User: The target, an iron chaperone, presents a site where aromatic rings lie among charged and polar side chains, many on loops. How can an antibody Fv cover the rings while satisfying their polar neighbors?

Target: MNAEILEYIDNISNAENRKKFKSIIDWTMTNYPKLDMRMAWNQPTFTDHGTFIVSYKSTIDHISVTSEVYTIQKFTKEIRNSGYKYGKMTYQIPYSENFDSKLLQTLIDFNISDKRDTTRFWRKNSDA

Starting Fv: VH: EVQLVQSGAEVKKPGESLKISCKGSGYSFTFYNMHWVRQAPGQRLEWMGSINTGNGKTAYNQKFKDRFVFSLDTSVSTAYLQISSLKAEDTAVYYCARDDFRGLAYWGQGTTVTVSS VL: DIQMTQSPSSVSASVGDRVTITCSASQGIDDFLNWYQQKPGKAPKLLIYHVDELESGVPSRFSGSGSGTDFTLTISSLQPEDFATYYCQYHDFKQVTFGGGTKLEIK

Computed backbone of the complex, before any changes:
């Protein structure tokens, strides 16, 4: 694990939140060992062959999961069924809950597969 | 509705200091990083740096590493820019802007700072 | 550090004209290129992100293109409300750099 990312995790002051945030990072690394991990936007970010896959941010009361506009829109029903709040490119996992690994697998698997031939960092969203 | 509302115009003398506020509303403040952008009269936009609203970590443009300090009060959804030892060349409009990962999608109205002797 | 060079620095055009503004990066920047519009006394407004994606509410007469180091903003048929200053922006994980701006004036 990159030293910058270890420092990010170590700076989460609440010990239970730190453990939960570390667990989602560890889970991602274990289940997706081919992804590259780096700091971007001052948060842990995972890429595949140079293209964006998923990013995680810790706040006081939740983990923010960042994806792309298209991916959030495509899986909005599944995000709502997990009970998570969401925006255009993010959804939030409360620290009071365990993360829904099935939902996260769905988003990551889709991005890896759909972006397999992508040569740009960001997805080119189709019109509308 | 997402809004960023900045504190009002400032007229200062060289050597003084000031603190500009930027209050975010209509969204969860800690979800998105905040940027500060300067524009001197008739000049281009200059990126000053950013602050992670979730943990307070900053990234400064090297030009603005001295005298410029970003901070937060997340209990009132507010980012601050503090400028010390003001110089005449600090005369500018200062903007806060929210980073939406796609770009700086939402901007404050700007705070005009005039530094004159 | 990445430098962004815009051209032209200004352009005069008439309503209905097609206008192209260019932006060059000092090295390859992938698709980390955005465009902003700024009217006098106002904050900048995001128009286009990731080279060619229109921000919500931006008219379809605006388009972006390019790759690598060379990028363009095109306005296919100018409207009176389009007279403004346009900025390109490099936006990555560690830094943001704006171009010098292009002032679009009515002829």
């Amino acid at each position: 694990m990159n030293a910058e990312i270890l420092e990010y995790i170590d700076n989460i002051s609440n010990a239970e939140n730190r453990k939960k945030f570390k667990s989602i990072i560890d889970w991602t690394m274990t289940n997706y060992p081919k992804l590259d991990m780096r700091m971007a936007w001052n948060q842990p970010t995972f890429t595949d062959h140079g293209t964006f896959i998923v990013s995680y941010k810790s706040t006081i009361d939740h983990i923010s999961v960042t994806s792309e506009v298209y991916t959030i829109q495509k899986f909005t029903k599944e995000i709502r069924n997990s009970g998570y709040k969401y925006g255009k490119m993010t959804y939030q996992i409360p620290y009071s809950e365990n993360f829904d690994s099935k939902l996260l697998q769905t988003l990551i698997d889709f991005n890896i597969s759909d972006k397999r031939d992508t040569t740009r960092f960001w997805r080119k969203n189709s019109d509308a | 509705e997402v809004q960023l509302v900045q504190s009002g115009a400032e007229v200062k003398k060289p050597g003084e200091s000031l603190k500009i506020s930027c209050k975010g509303s209509g969204y969860s403040f800690t979800f998105y990083n905040m940027h500060w952008v300067r524009q001197a009269p008739g000049q281009r936009l200059e990126w000053m740096g950013s602050i992670n609203t979730g943990n307070g970590k900053t990234a400064y443009n090297q030009k603005f590493k001295d005298r410029f300090v970003f901070s937060l009060d997340t209990s009132v959804s507010t980012a601050y820019l503090q400028i010390s030892s003001l110089k005449a060349e600090d005369t500018a409009v200062y903007y806060c802007a929210r980073d939406d990962f796609r770009g700086l999608a939402y901007w404050g109205q700007g705070t005009t700072v005039t530094v004159s002797s | 550090d990445i430098q962004m060079t815009q051209s032209p620095s200004s352009v005069s055009a008439s309503v209905g004209d097609r206008v192209t503004i260019t932006c060059s990066a000092s090295q390859g920047i992938d698709d980390f290129l955005n465009w902003y519009q700024q009217k006098p006394g106002k904050a900048p407004k995001l128009l286009i992100y990731h080279v060619d994606e229109l921000e919500s509410g931006v008219p379809s007469r605006f388009s972006g293109s390019g790759s690598g180091t060379d990028f363009t903003l095109t306005i296919s048929s100018l409207q009176p409300e389009d007279f403004a200053t346009y900025y390109c922006q490099y936006h990555d994980f560690k830094q943001v750099t704006f171009g010098g701006g292009t002032k679009l004036e009515i002829k």

Advisor: That depends on each position's surroundings. All structures and binding changes here are computed, not measured. Numbering is sequential along each chain.

User: Heavy-chain N52, in CDR-H2, grazes target N42 and K57. Does N52->Q leave binding unchanged?

Advisor: No, predicted binding drops sharply. No reliable pose emerges, but the extra methylene may fit poorly.

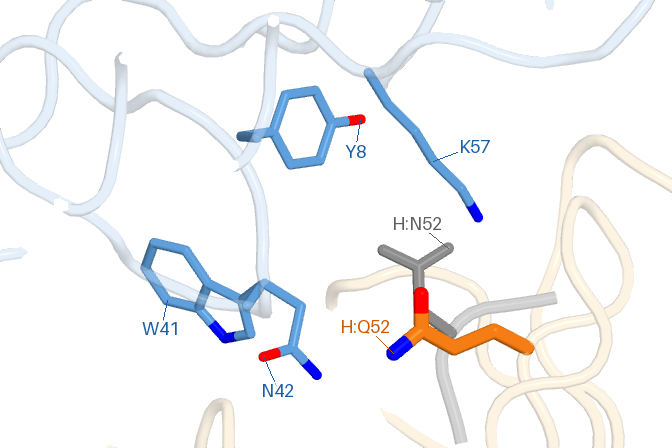
Heavy-chain N52->Q with target Y8, W41, N42 and K57, showing the old side chain gray, the new orange and target residues blue. Throughout, dashed lines are the polar contacts of just the one model drawn; the text follows the consensus of the predictions, so the two can differ.

User: Light-chain F32, in CDR-L1, rests against target F121 and W122. How would you describe the impact of F32->Y?

Advisor: Strongly negative, the prediction says. The pose is uncertain, though this aromatic patch may lack room or a partner for a hydroxyl.

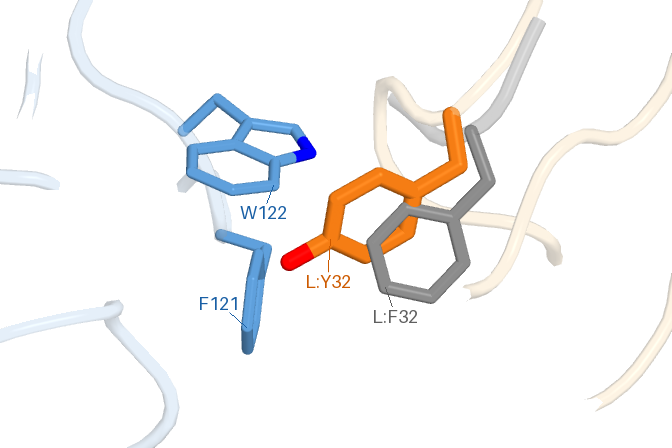
Light-chain F32->Y, laid onto the earlier pose, with target F121 and W122.

User: Heavy-chain F101, in CDR-H3, nestles against target W41, T66, M89 and T90. Classify F101->N as affinity-enhancing, affinity-reducing or neutral.

Advisor: Affinity-reducing, as modelled, with no dependable pose. A small amide probably cannot replace the ring's broad nonpolar surface.

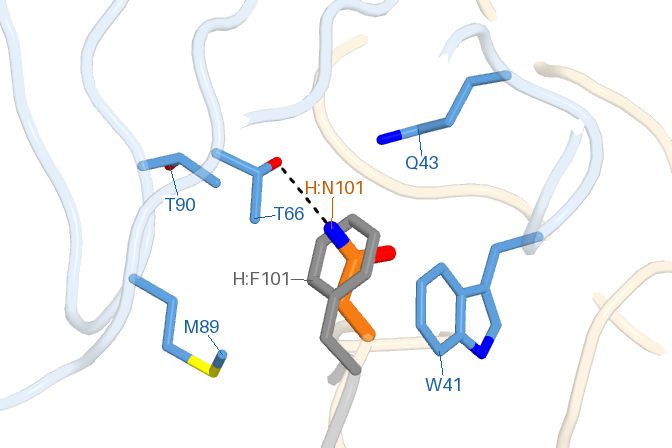
Heavy-chain F101->N with target W41, Q43, T66, M89 and T90.

User: Light-chain D30, in CDR-L1, brushes target R120 and F121. Give a verdict on D30->R: tighter, looser or the same?

Advisor: About the same, by prediction. Arginine contacts target F121 and hydrogen-bonds to the target backbone at G50 and T119, while light-chain D31 gains a bond to the target F121 backbone. These contacts bring no clear benefit, so the starting design remains the current lead.

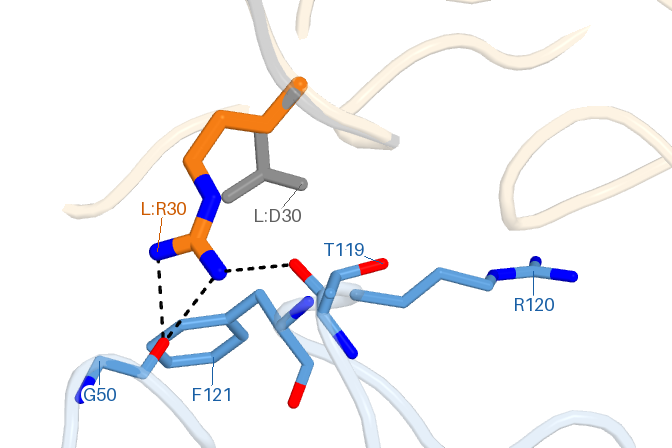
Light-chain D30->R with target G50, T119, R120 and F121.

User: Light-chain D52, in CDR-L2, forms salt bridges with target R120 and K124. Does D52->M weaken or strengthen the grip?

Advisor: It weakens the predicted grip. Without a trustworthy pose, it is unclear whether lost charge or methionine's long, flexible shape is responsible.

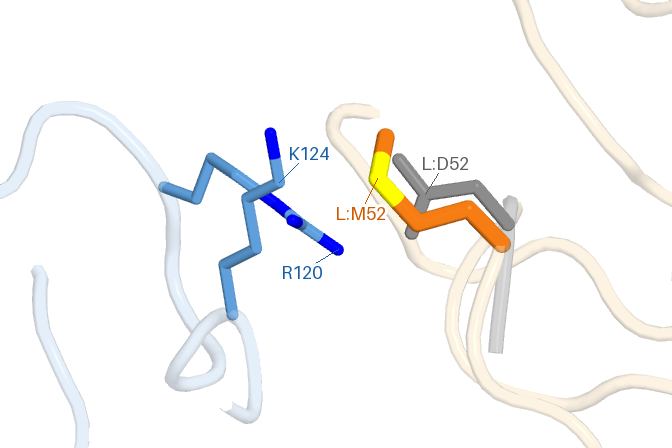
Light-chain D52->M with target R120 and K124.

User: Light-chain D31, in CDR-L1, lies against target R120 and W122, forming a salt bridge with the first and hydrogen-bonding to the second's backbone. Does D31->W leave binding unchanged?

Advisor: No, computed binding falls steeply, and the pose is unresolved. A bulky, neutral indole probably cannot reproduce those polar bonds.

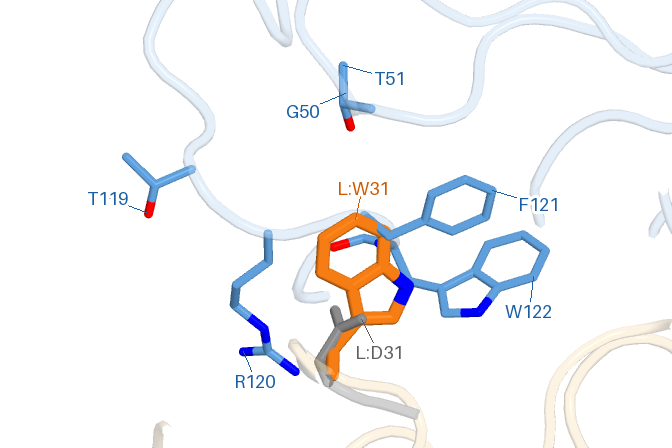
Light-chain D31->W, laid onto the earlier pose, with target G50, T51, T119, R120, F121 and W122.

User: What is the impact of light-chain D31->E, keeping the charge beside target R120 and W122?

Advisor: Strongly negative in the prediction, again without a settled pose. Charge alone seems insufficient, and aspartate's shorter reach probably matters.

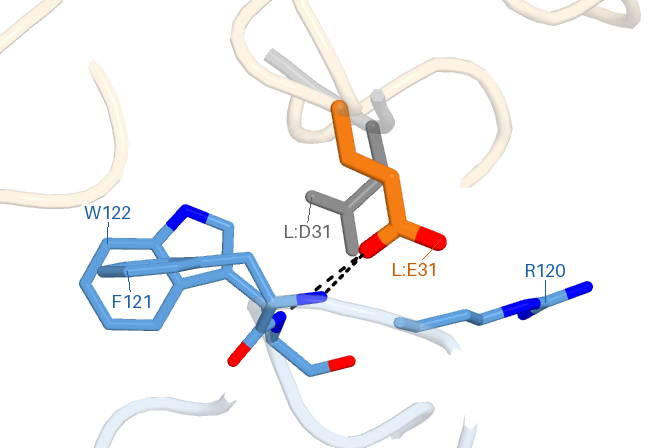
Light-chain D31->E with target R120, F121 and W122.

User: Heavy-chain F31, in CDR-H1, leans on target H62 and Q92. How would you classify F31->D?

Advisor: Affinity-enhancing, by a large predicted margin, and this variant becomes the current lead. Aspartate hydrogen-bonds to both residues and still lies against target H62, while heavy-chain Y32 gains contact with target T90. This polar patch apparently prefers a hydrogen-bond acceptor to a phenyl ring.

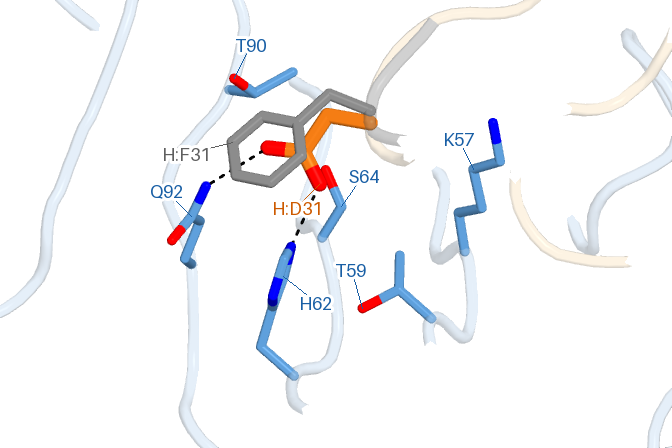
Heavy-chain F31->D with target K57, T59, H62, S64, T90 and Q92.

User: Heavy-chain N52 now touches target N42 and hydrogen-bonds to its backbone, while light-chain D52 pairs with target R120. What is the verdict on heavy-chain N52->D together with light-chain D52->L?

Advisor: Tighter, as computed, and both mutations enter the current lead. Heavy-chain D52 hydrogen-bonds to target N42 and forms a salt bridge with target K57, which loses its bond to the heavy-chain T30 backbone. Light-chain L52 rests on target K124. The new salt bridge plausibly helps, but this variant alone cannot apportion credit.

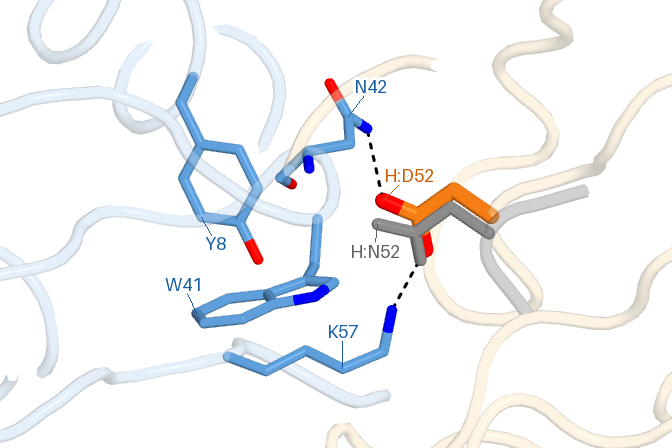
Heavy-chain N52->D with target Y8, W41, N42 and K57.

User: Light-chain E55, in CDR-L2, just reaches target K88. Does E55->K weaken or strengthen the grip?

Advisor: It strengthens the modelled grip and joins the current lead. Lysine only skims target D127. Elsewhere, heavy-chain T30 regains its bond to target K57, and heavy-chain D31 adds hydrogen bonds to target S64 and T90 while losing packing against H62. Heavy-chain Y32 loses its contacts with target T90. A better charge match near target K88 and D127 may explain the gain, though direct contact is slight.

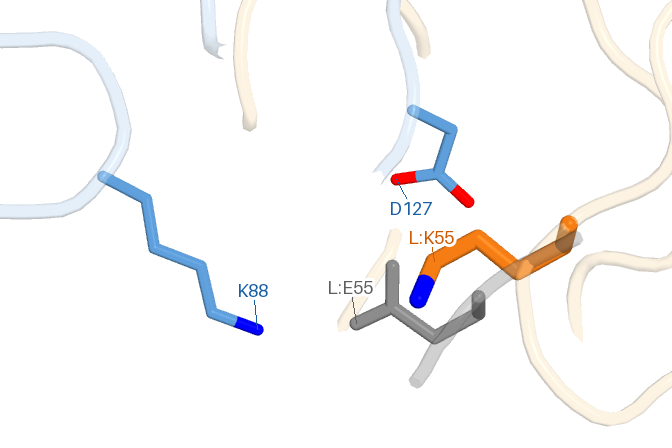
Light-chain E55->K with target K88 and D127.

User: In CDR-H2, heavy-chain G54 lightly touches target K57 through I60, and heavy-chain K57 grazes target N42. Does combining heavy-chain G54->T and K57->I leave binding unchanged?

Advisor: No, predicted binding goes far down. Threonine meets target T59, and isoleucine brushes target N11. Among other shifts, hydrogen bonds vanish between heavy-chain T53 and target K57 and between heavy-chain D31 and target T90, while heavy-chain R102 approaches the like-charged target K88. These costs may outweigh a new bond from light-chain Y49 to target D127, but neither mutation can be singled out.

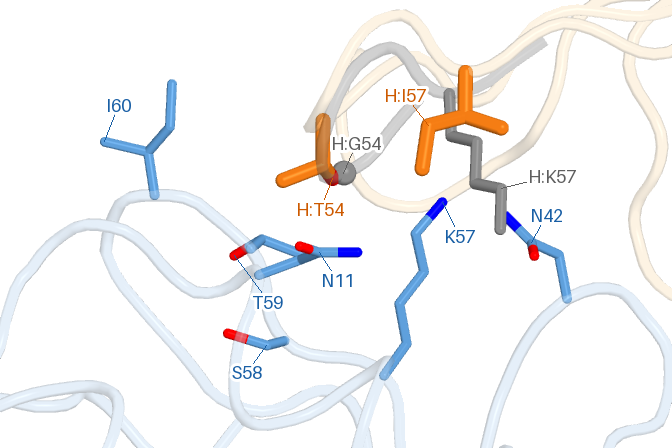
Heavy-chain G54->T and K57->I with target N11, N42 and K57 through I60.

User: Light-chain L52 sits against target R120 in the current lead. How would you describe the impact of the reversion L52->D?

Advisor: Negligible, the prediction suggests, so leucine stays. The salt bridge to target R120 returns, light-chain H50 gains a hydrogen bond to that arginine, and light-chain F93 gains a backbone bond with target W41. Since aspartate and leucine fare alike here, heavy-chain N52->D probably drove the earlier paired gain.

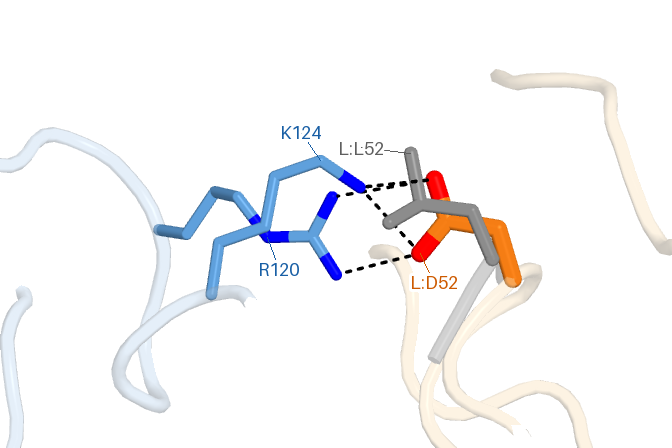
Light-chain L52->D with target R120 and K124.

User: Light-chain L54, in CDR-L2, makes no lasting target contact. How would you classify L54->E?

Advisor: Neutral for predicted affinity, and it is not kept. Glutamate also finds no steady partner, probably because the position lies outside the interface.

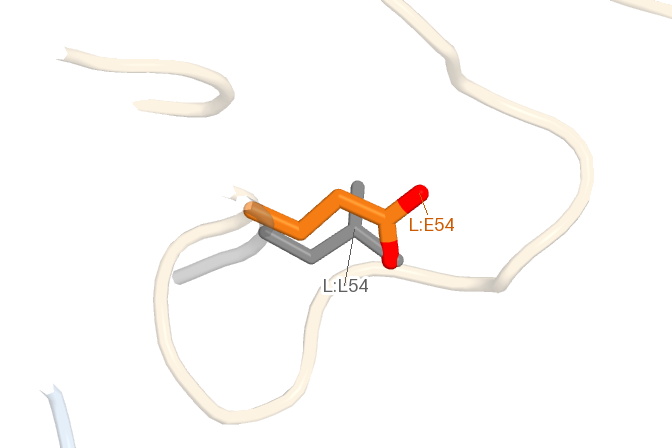
Light-chain L54->E, with no target residue close enough to draw.

User: Heavy-chain S28, in CDR-H1, hydrogen-bonds to target Q92. Is S28->A tighter, looser or the same?

Advisor: About the same, as modelled, so serine stays. Alanine scarcely reaches target Q92, suggesting that the bond adds little, perhaps because water can substitute.

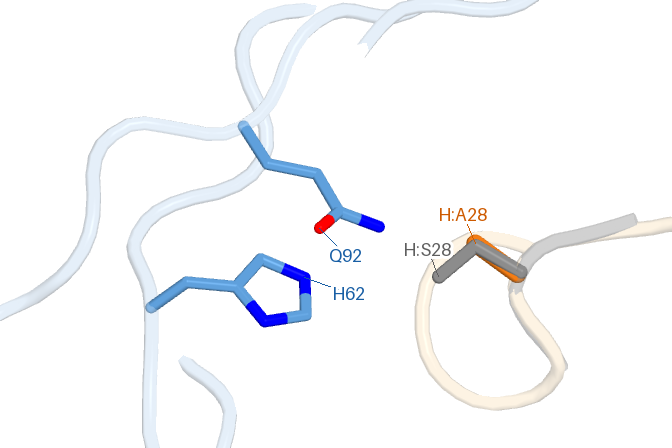
Heavy-chain S28->A with target H62 and Q92.

User: Which design comes out best overall?

Advisor: The one carrying heavy-chain F31->D and N52->D with light-chain D52->L and E55->K. It has a confidently modelled interface and is predicted to bind far better than the start.

Its sequence: VH: EVQLVQSGAEVKKPGESLKISCKGSGYSFTDYNMHWVRQAPGQRLEWMGSIDTGNGKTAYNQKFKDRFVFSLDTSVSTAYLQISSLKAEDTAVYYCARDDFRGLAYWGQGTTVTVSS VL: DIQMTQSPSSVSASVGDRVTITCSASQGIDDFLNWYQQKPGKAPKLLIYHVLELKSGVPSRFSGSGSGTDFTLTISSLQPEDFATYYCQYHDFKQVTFGGGTKLEIK

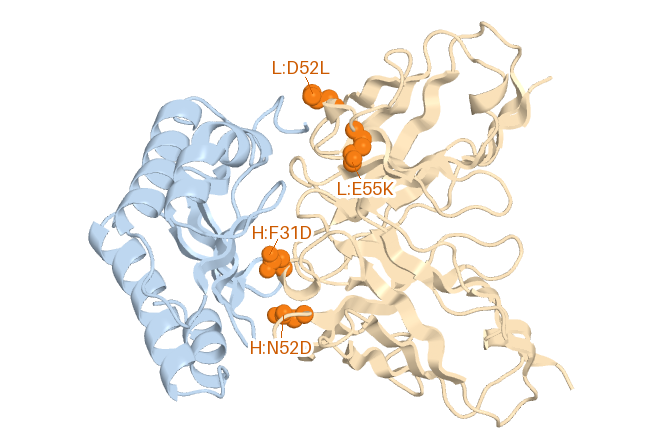
The whole final complex, with the target pale blue, the binder pale orange and side chains that differ from the start as orange spheres.

User: What does this target want from a binder?

Advisor: The predictions favor short carboxylates at its polar patches: heavy-chain D31 facing target H62, S64, T90 and Q92, and heavy-chain D52 facing target N42 and K57. They favor phenylalanine at its aromatic patches: heavy-chain F101 against target W41, M89 and W122, and light-chain F32 against target F121. Light-chain F93 also covers target W41 and F121, but is untested.

Lysine is preferred to glutamate at light-chain 55, while light-chain 52 accepts leucine or aspartate. Light-chain D31 seems worth keeping, although it is not among the final model's main contacts.

The predictions argue against lengthening light-chain D31 or heavy-chain 52, making heavy-chain F101 or light-chain F32 more polar, placing methionine at light-chain 52, and combining heavy-chain G54->T with K57->I. Extra contacts alone do not ensure better predicted binding.